# A nanobody against an ArnR1-like winged helix-turn-helix protein

The starting design is a 120-residue nanobody with no reliably predicted placement on its target, an ArnR1-like winged helix-turn-helix domain-containing protein from Geoglobus ahangari. All structures and outcomes here come from computation, not from experiment.

Target sequence: MLSGNALKVLNLINENVNEFEKLRKSTRLPEKILSGIIEELKNGEFIVEEGNSYKITKKGIEELKKLKI

Starting nanobody: QVQLVESGGGLVQAGGSLRLSCAASGSSLIILIMGWYRQAPGKQREVVATSLSRTILEYADSVKGRFTISRDNDKNTVDLQMNNLKPEDTADYYCRALDLDTSGDGVYYWGQGTQVTVSS

The predicted pose of the binder on its target:
């Protein structure tokens, strides 16, 4: 199960906030923390890196859909 | 602490439209899920529509094709456009949000509600 901050970052990538600097501004997370989250998401195959940006995978979308209110 | 304030309710004739808005305020950086519930007199509160992202949206079957949820992450708002309203849509409408703290624990919030009355 992804952490809360990882889920927030994953959702932002799904909404095309998909470059590191844009993610830093949107999340206000320290660079070191955000880098760790990105590695977690890549290692879990929830995102892939394409050039200077990230793209959510099918696995990533399915992970977001598990969240309910 | 997040506070949710609904607006846009009122009286409308059947077939008409209303747009509800919910604004979130407080110290939260990012609210993960926002959505709308409703409660008609004598009935249980039910989910109407939820938004995890602008593209991951879910609707109750009774409102599909008539209601549209939309989200503005810059304003921390979630709107519900209600078209082709029917008398059975009459209810108190409540905004709900899920925020995740830094440890990943969820915190749920409710608004105070806004009344929608659809006359025949």
């Amino acid at each position: 199960m992804l952490s809360g901050n990882a889920l927030k970052v994953l959702n932002l990538i799904n909404e095309n906030v998909n470059e590191f600097e844009k993610l830093r501004k949107s999340t206000r997370l320290p660079e070191k923390i955000l880098s760790g989250i990105i590695e977690e998401l890549k290692n879990g195959e929830f995102i892939v890196e394409e050039g200077n940006s990230y793209k959510i995978t099918k696995k990533g979308i399915e992970e977001l859909k598990k969240l309910k209110i | 602490q997040v506070q949710l304030v609904e607006s846009g309710g009122g009286l409308v004739q059947a077939g008409g439209s209303l747009r509800l808005s919910c604004a979130a305020s407080g110290s939260s950086l990012i609210i993960l899920i926002m959505g709308w519930y409703r409660q008609a007199p004598g009935k249980q509160r039910e989910v109407v529509a939820t938004s995890l992202s602008r593209t991951i949206l879910e609707y109750a079957d009774s409102v599909k094709g008539r209601f549209t949820i939309s989200r503005d992450n810059d304003k921390n708002t979630v709107d519900l456009q209600m078209n082709n309203l029917k008398p059975e849509d009459t209810a108190d409408y409540y905004c709900r949000a899920l925020d995740l703290d830094t440890s990943g624990d969820g915190v749920y919030y409710w608004g105070q509600g806004t009344q929608v009355t659809v006359s025949s």

Residues are numbered sequentially along each chain, without an antibody numbering scheme. Each step mutates the incumbent, the best nanobody so far, and is judged against it.

## The CDR2 and CDR1 loops

The first step is L52I in CDR2, where the leucine has no assignable contacts. The variant scores level with the start, which remains the incumbent. I52 does settle against target L64 and K65, but this nonpolar contact brings no clear gain.

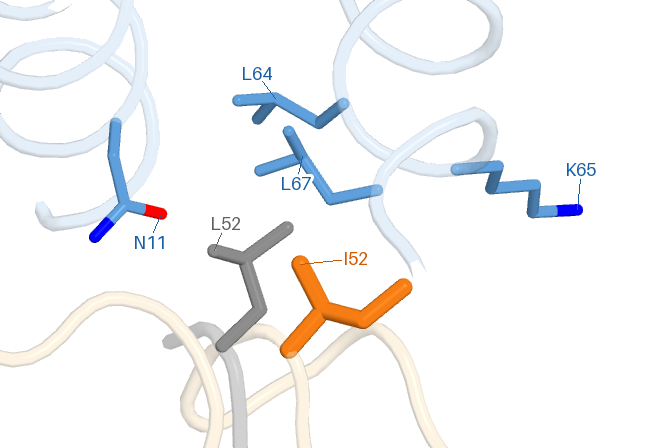
L52I with target N11, L64, K65 and L67, showing the old side chain in gray, the new one in orange and target residues in blue. The close-ups each come from a single predicted structure, whose polar contacts are dashed; the description keeps to bonds found in a majority of the models.

L29F enlarges a CDR1 leucine that likewise has no known partners. The score is essentially unchanged and the mutation is dropped. The placement stays uncertain, so the ring's role cannot be read.

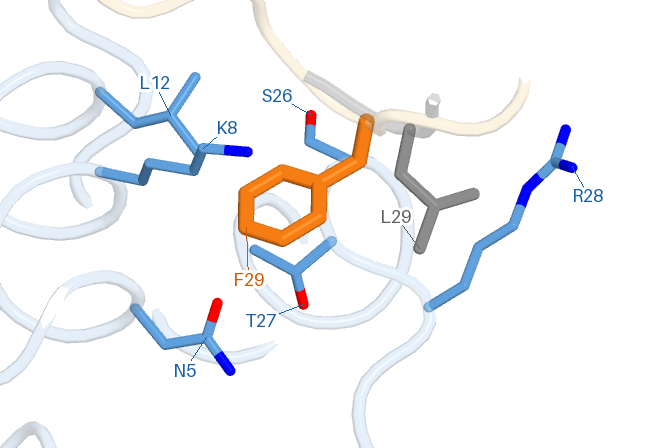
L29F with target N5, K8, L12, S26, T27 and R28.

S53L replaces a small polar CDR2 residue, also without defined contacts. It underperforms the start in silico. No dependable arrangement emerges to explain why.

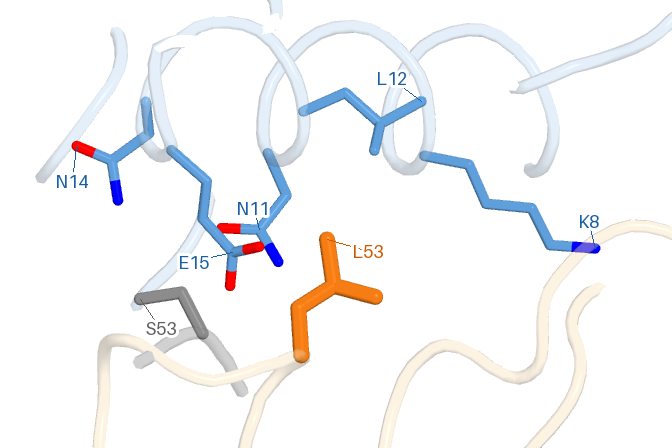
S53L with target K8, N11, L12, N14 and E15.

L52T puts threonine in place of the unanchored leucine 52. This variant scores below the start, and its placement is unresolved. Since isoleucine is tolerated and both are beta-branched, threonine's polarity or smaller size may be the cost.

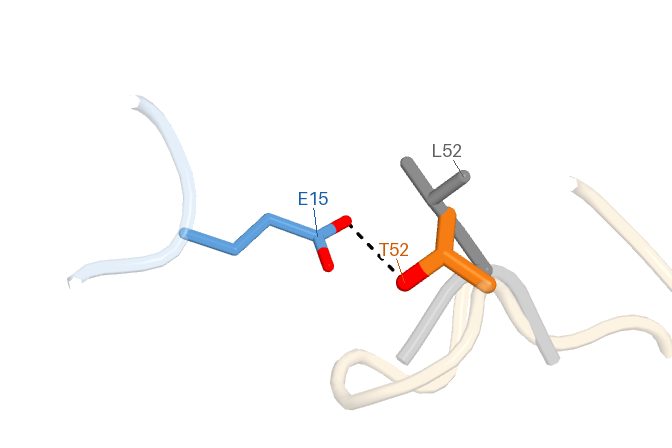
L52T near target E15, with the old binder overlaid on the new placement.

The next step combines L52I and R54T in CDR2 with T102P in CDR3, all at sites lacking defined contacts. The trio outperforms the start and becomes the incumbent. I52 rests on target L64 and K65, T54 lies against target E15 and hydrogen-bonds to it through backbone and side chain, and P102 grazes target S3, G4 and N5. L52I alone makes no difference to the score, so at least one companion probably matters, though their shares cannot be separated.

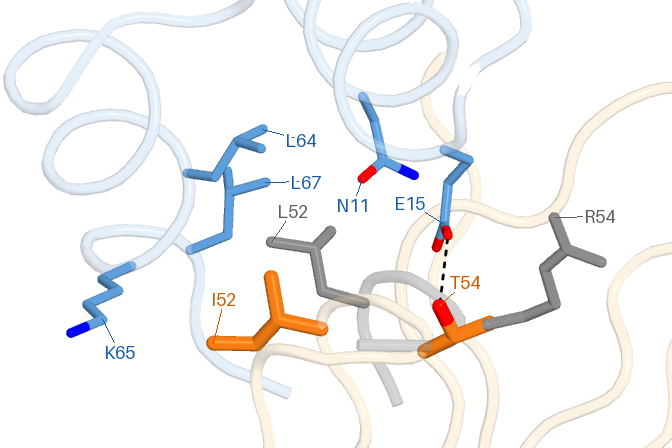
L52I and R54T with target N11, E15, L64, K65 and L67.

## The target's tail and the helix around K8

Y108K replaces a CDR3 tyrosine that hydrogen-bonds to the backbone of target K68 and leans on target I69. It scores below the incumbent. The lysine only brushes those residues, while binder R96 loses its bond to the I69 backbone and binder L100 leaves target G4. A flexible, positive chain seems a poor substitute for a ring beside this lysine-bearing tail.

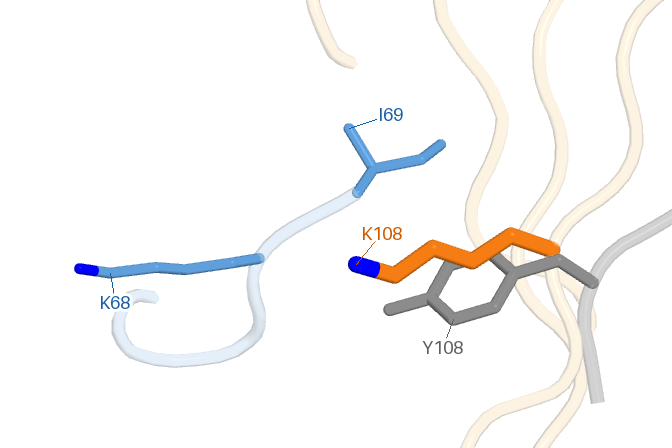
Y108K with target K68 and I69.

I30F changes a CDR1 isoleucine lying against target K8. The variant outperforms the incumbent and takes its place. F30 reaches both K8 and target L12, while binder L100 gains contact with K8 and binder D101 forms a backbone hydrogen bond to it. The broad ring plausibly covers more of the leucine and the lysine's hydrocarbon stem.

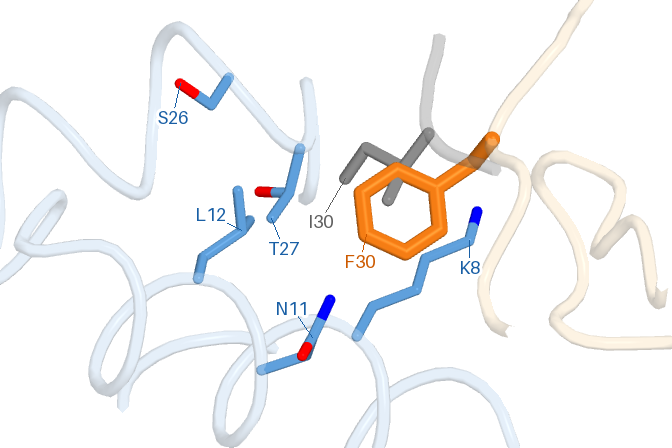
I30F with target K8, N11, L12, S26 and T27.

L32M alters a CDR1 leucine seated on target N11 and L67. The result falls far below the incumbent. Methionine holds no lasting contact, and binder D101 loses its bond to target K8. New contacts from binder D99 and L100, including a D99 salt bridge to K8, do not compensate. Leucine's compact, branched shape probably fits this spot better.

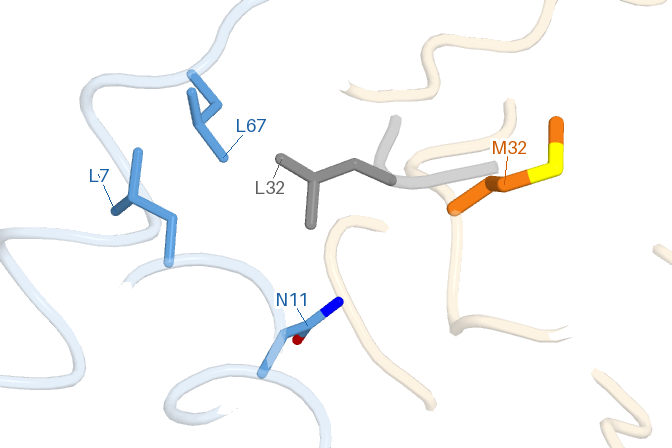
L32M with target L7, N11 and L67.

L100I moves the branch point of a CDR3 side chain touching target K8. It scores above the incumbent and is carried forward. I100 contacts target G4 as well as K8 and makes a backbone hydrogen bond to K8, and binder L32 now reaches target L7. Isoleucine may fit more closely against the helix where glycine leaves room.

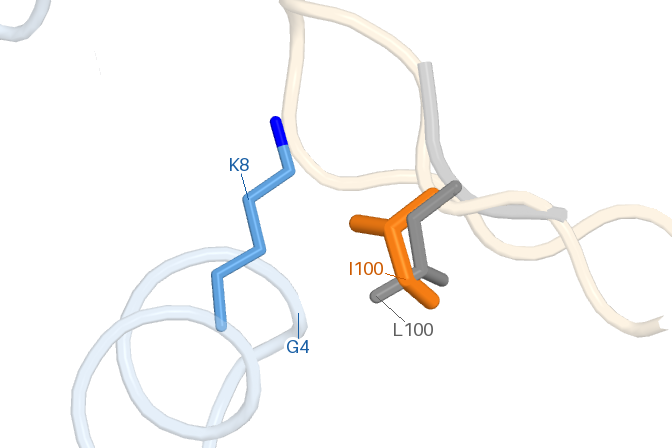
L100I with target G4 and K8.

## Around target N11, N14 and the tail

G35L, S53R and D101E enter together. Binder G35 skims target I69, S53 hydrogen-bonds to target N14, and the D101 backbone bonds to target K8. The combination underperforms by a wide margin. The complex no longer has a trustworthy placement. All three residues grow, so crowding is possible, but none can be singled out.

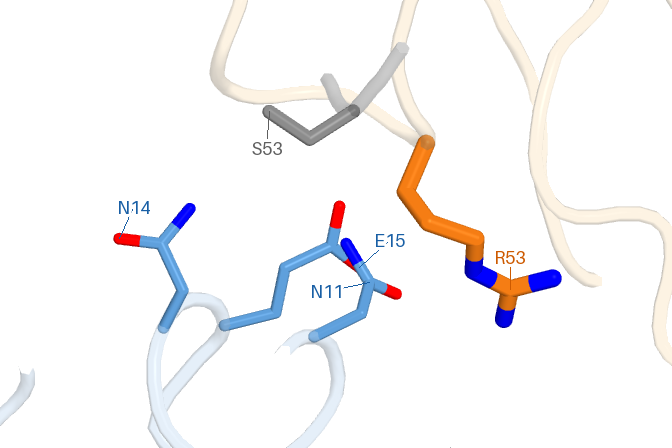
S53R with target N11, N14 and E15.

S53G removes only the serine side chain at the site bonded to target N14. It scores far below the incumbent. Glycine makes just glancing contact with target N11 and E15. Binder T55 picks up a bond to N14 and binder L57 meets target K65, but binder I56 leaves target L64 and K65, and binder L32 leaves target L7. The serine likely helps hold CDR2 in register, which the more flexible glycine cannot do.

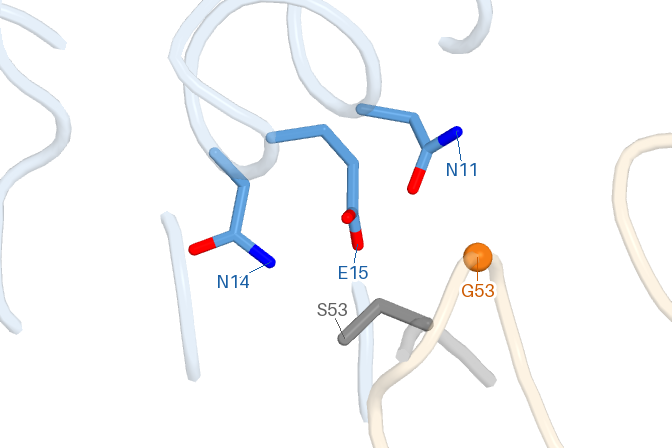
S53G with target N11, N14 and E15.

Y108H tries a smaller ring in place of the tyrosine that lies on target K68 and I69 and bonds to the K68 backbone. The variant underperforms in silico. Histidine keeps the bond and the I69 contact but no longer lies on K68. Binder L32 also loses target L7, and binder I100 its bond to target K8. Taken with the lysine result, this suggests tyrosine's larger surface matters beyond its hydrogen bond.

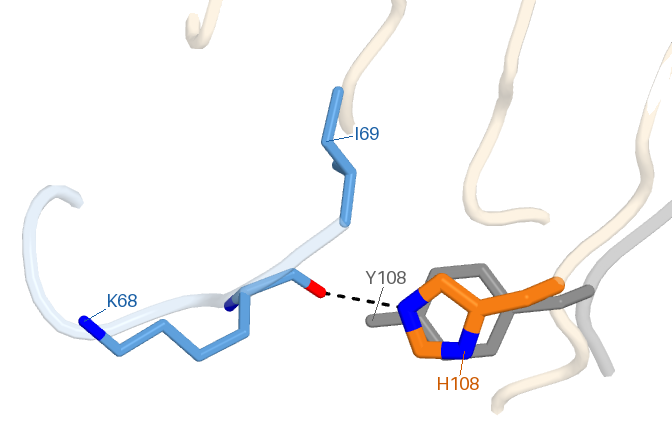
Y108H with target K68 and I69.

L32F, S53E and I56V form one step. Beforehand, binder L32 touches target L7, N11 and L67, S53 bonds to target N14, and I56 rests on target L64 and K65. The set scores far below the incumbent. No reliable placement remains. A bulky ring at 32 or a negative charge near target E15 could be responsible, as could the shorter valine.

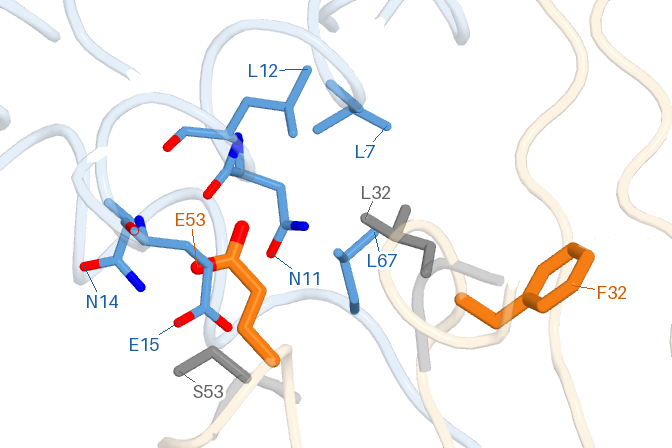
S53E and L32F with target L7, N11, L12, N14, E15 and L67, the variant overlaid on the earlier design's placement.

## The flanks of CDR2

T55L changes a threonine that only skirts target N14. It underperforms the incumbent. Leucine presses against N14, and binder I52 gains target L67, but binder S53 shifts its hydrogen bond from N14 to target E15. Covering a polar amide with a nonpolar group while displacing its partner may be a poor trade.

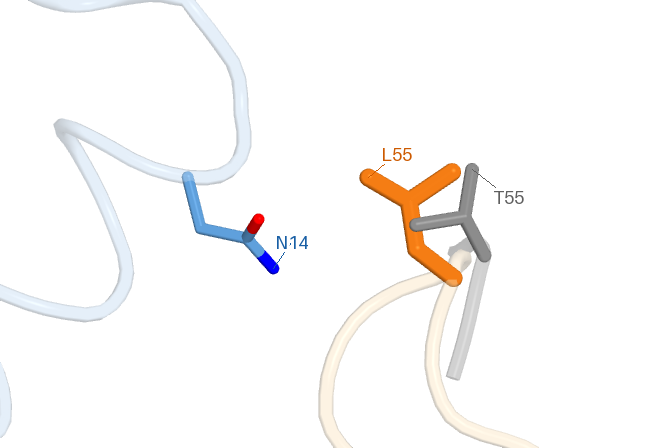
T55L with target N14.

E58N neutralizes and shortens a glutamate in marginal contact with target K65. The score drops far below the incumbent's. Asparagine finds no stable partner. CDR1 rearranges, gaining contacts with target G4, L7 and K8, while F30 loses target L12 and L32 loses target L7 and N11. The local contact hardly explains so large an effect, though attraction to nearby target lysines may contribute.

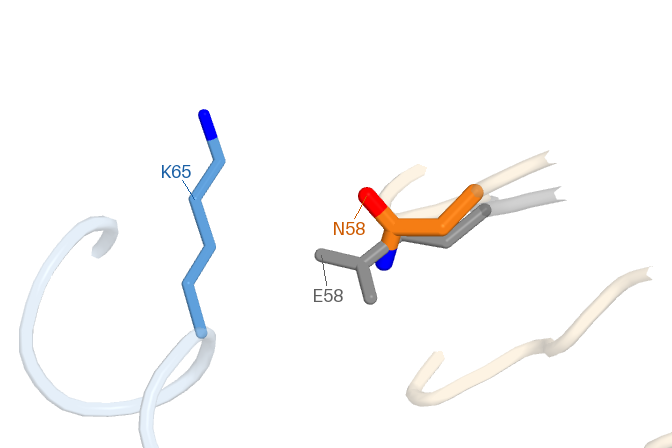
E58N with target K65.

## CDR1 and the residues facing the tail

F30Q replaces the ring covering target K8 and L12 with a polar amide. It scores below the incumbent. Q30 makes a backbone hydrogen bond to K8 but gives up the packing. Binder I52 gains a backbone bond to target N11, while binder I100 and D101 lose theirs to K8. With phenylalanine ahead of both isoleucine and glutamine, a broad nonpolar face appears to suit this site.

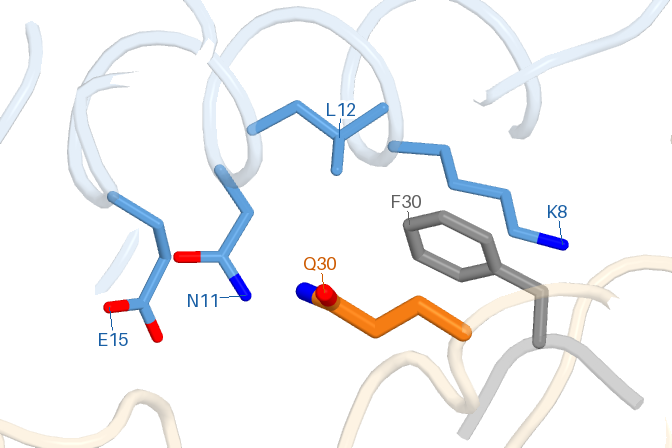
F30Q with target K8, N11, L12 and E15.

I33V trims one carbon from a CDR1 residue touching target L67, K68 and I69. The variant outperforms the incumbent and replaces it. Valine keeps L67 and I69 but releases K68. Binder S27 gains a backbone bond to target R28, binder L29 rests on that arginine, and binder S28 bonds to target K8. Binder L32 loses target L7, and the I100 and D101 backbone bonds to K8 disappear. The smaller residue may let CDR1 reseat across more of the target.

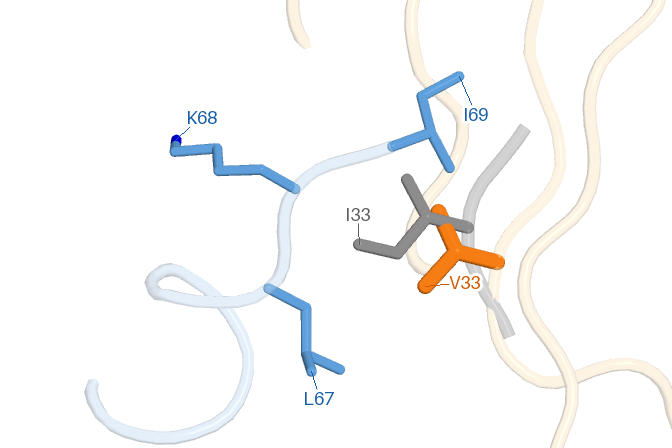
I33V with target L67, K68 and I69.

S27D, R96N and Y108D are made together. The backbone of binder S27 bonds to target R28, while binder R96 and Y108 lie on target I69 and bond to the backbones of I69 and K68, respectively. This variant underperforms heavily and is dropped. D27 has no persistent contact, N96 keeps only its packing, and D108 scarcely reaches I69. Binder residues 28 to 30 lose contacts too, despite gains by binder T55 and I56. Weakening both edges of the interface probably accounts for the drop, although no mutation is isolated.

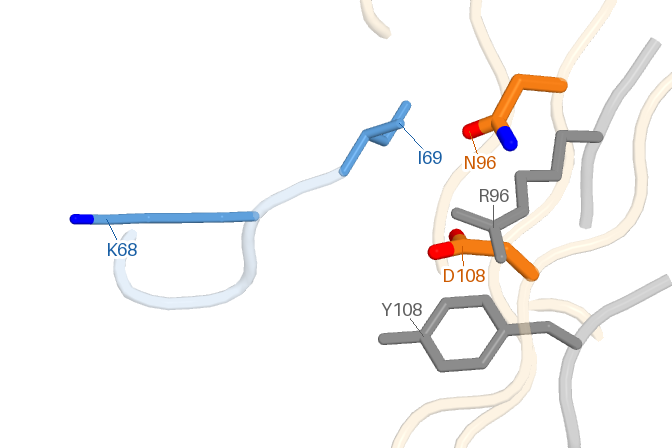
R96N and Y108D with target K68 and I69.

## What the target wants

The best design carries I30F, I33V, L52I, R54T, L100I and T102P. It scores far above the start and has a confidently predicted interface.

Final nanobody: QVQLVESGGGLVQAGGSLRLSCAASGSSLFILVMGWYRQAPGKQREVVATSISTTILEYADSVKGRFTISRDNDKNTVDLQMNNLKPEDTADYYCRALDIDPSGDGVYYWGQGTQVTVSS

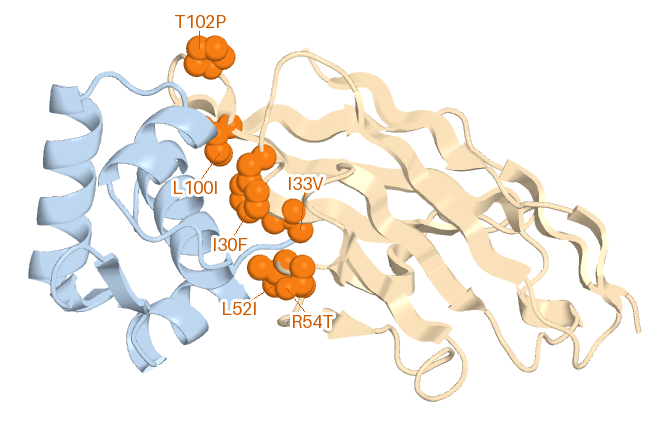
The final complex, with the target in pale blue, the binder in pale orange and side chains that differ from the start as orange spheres.

The predictions favor shaped nonpolar cover along the helix bearing target K8: an aromatic ring at binder position 30 over K8 and L12, leucine at 32 against N11 and L67, and isoleucine at 100 by G4. Binder S28 and D99 supply polar partners for K8. Target N14 and E15 suit small hydroxyl residues, binder S53 and T54, although T54 is never tested alone.

At the target's other end, binder I52 and I56 cover L64 and K65, and a compact V33 meets L67 and I69. Binder Y37, R96 and Y108 hydrogen-bond to the tail's backbone, and binder E58 forms a salt bridge with target K68.

The predictions disfavor glycine or bulk at binder position 53, methionine at 32, glutamine at 30, threonine at 52, leucine at 55, and the tested replacements of E58 and Y108. Added contacts alone are a poor guide, since several lower-scoring variants gain some while disturbing others.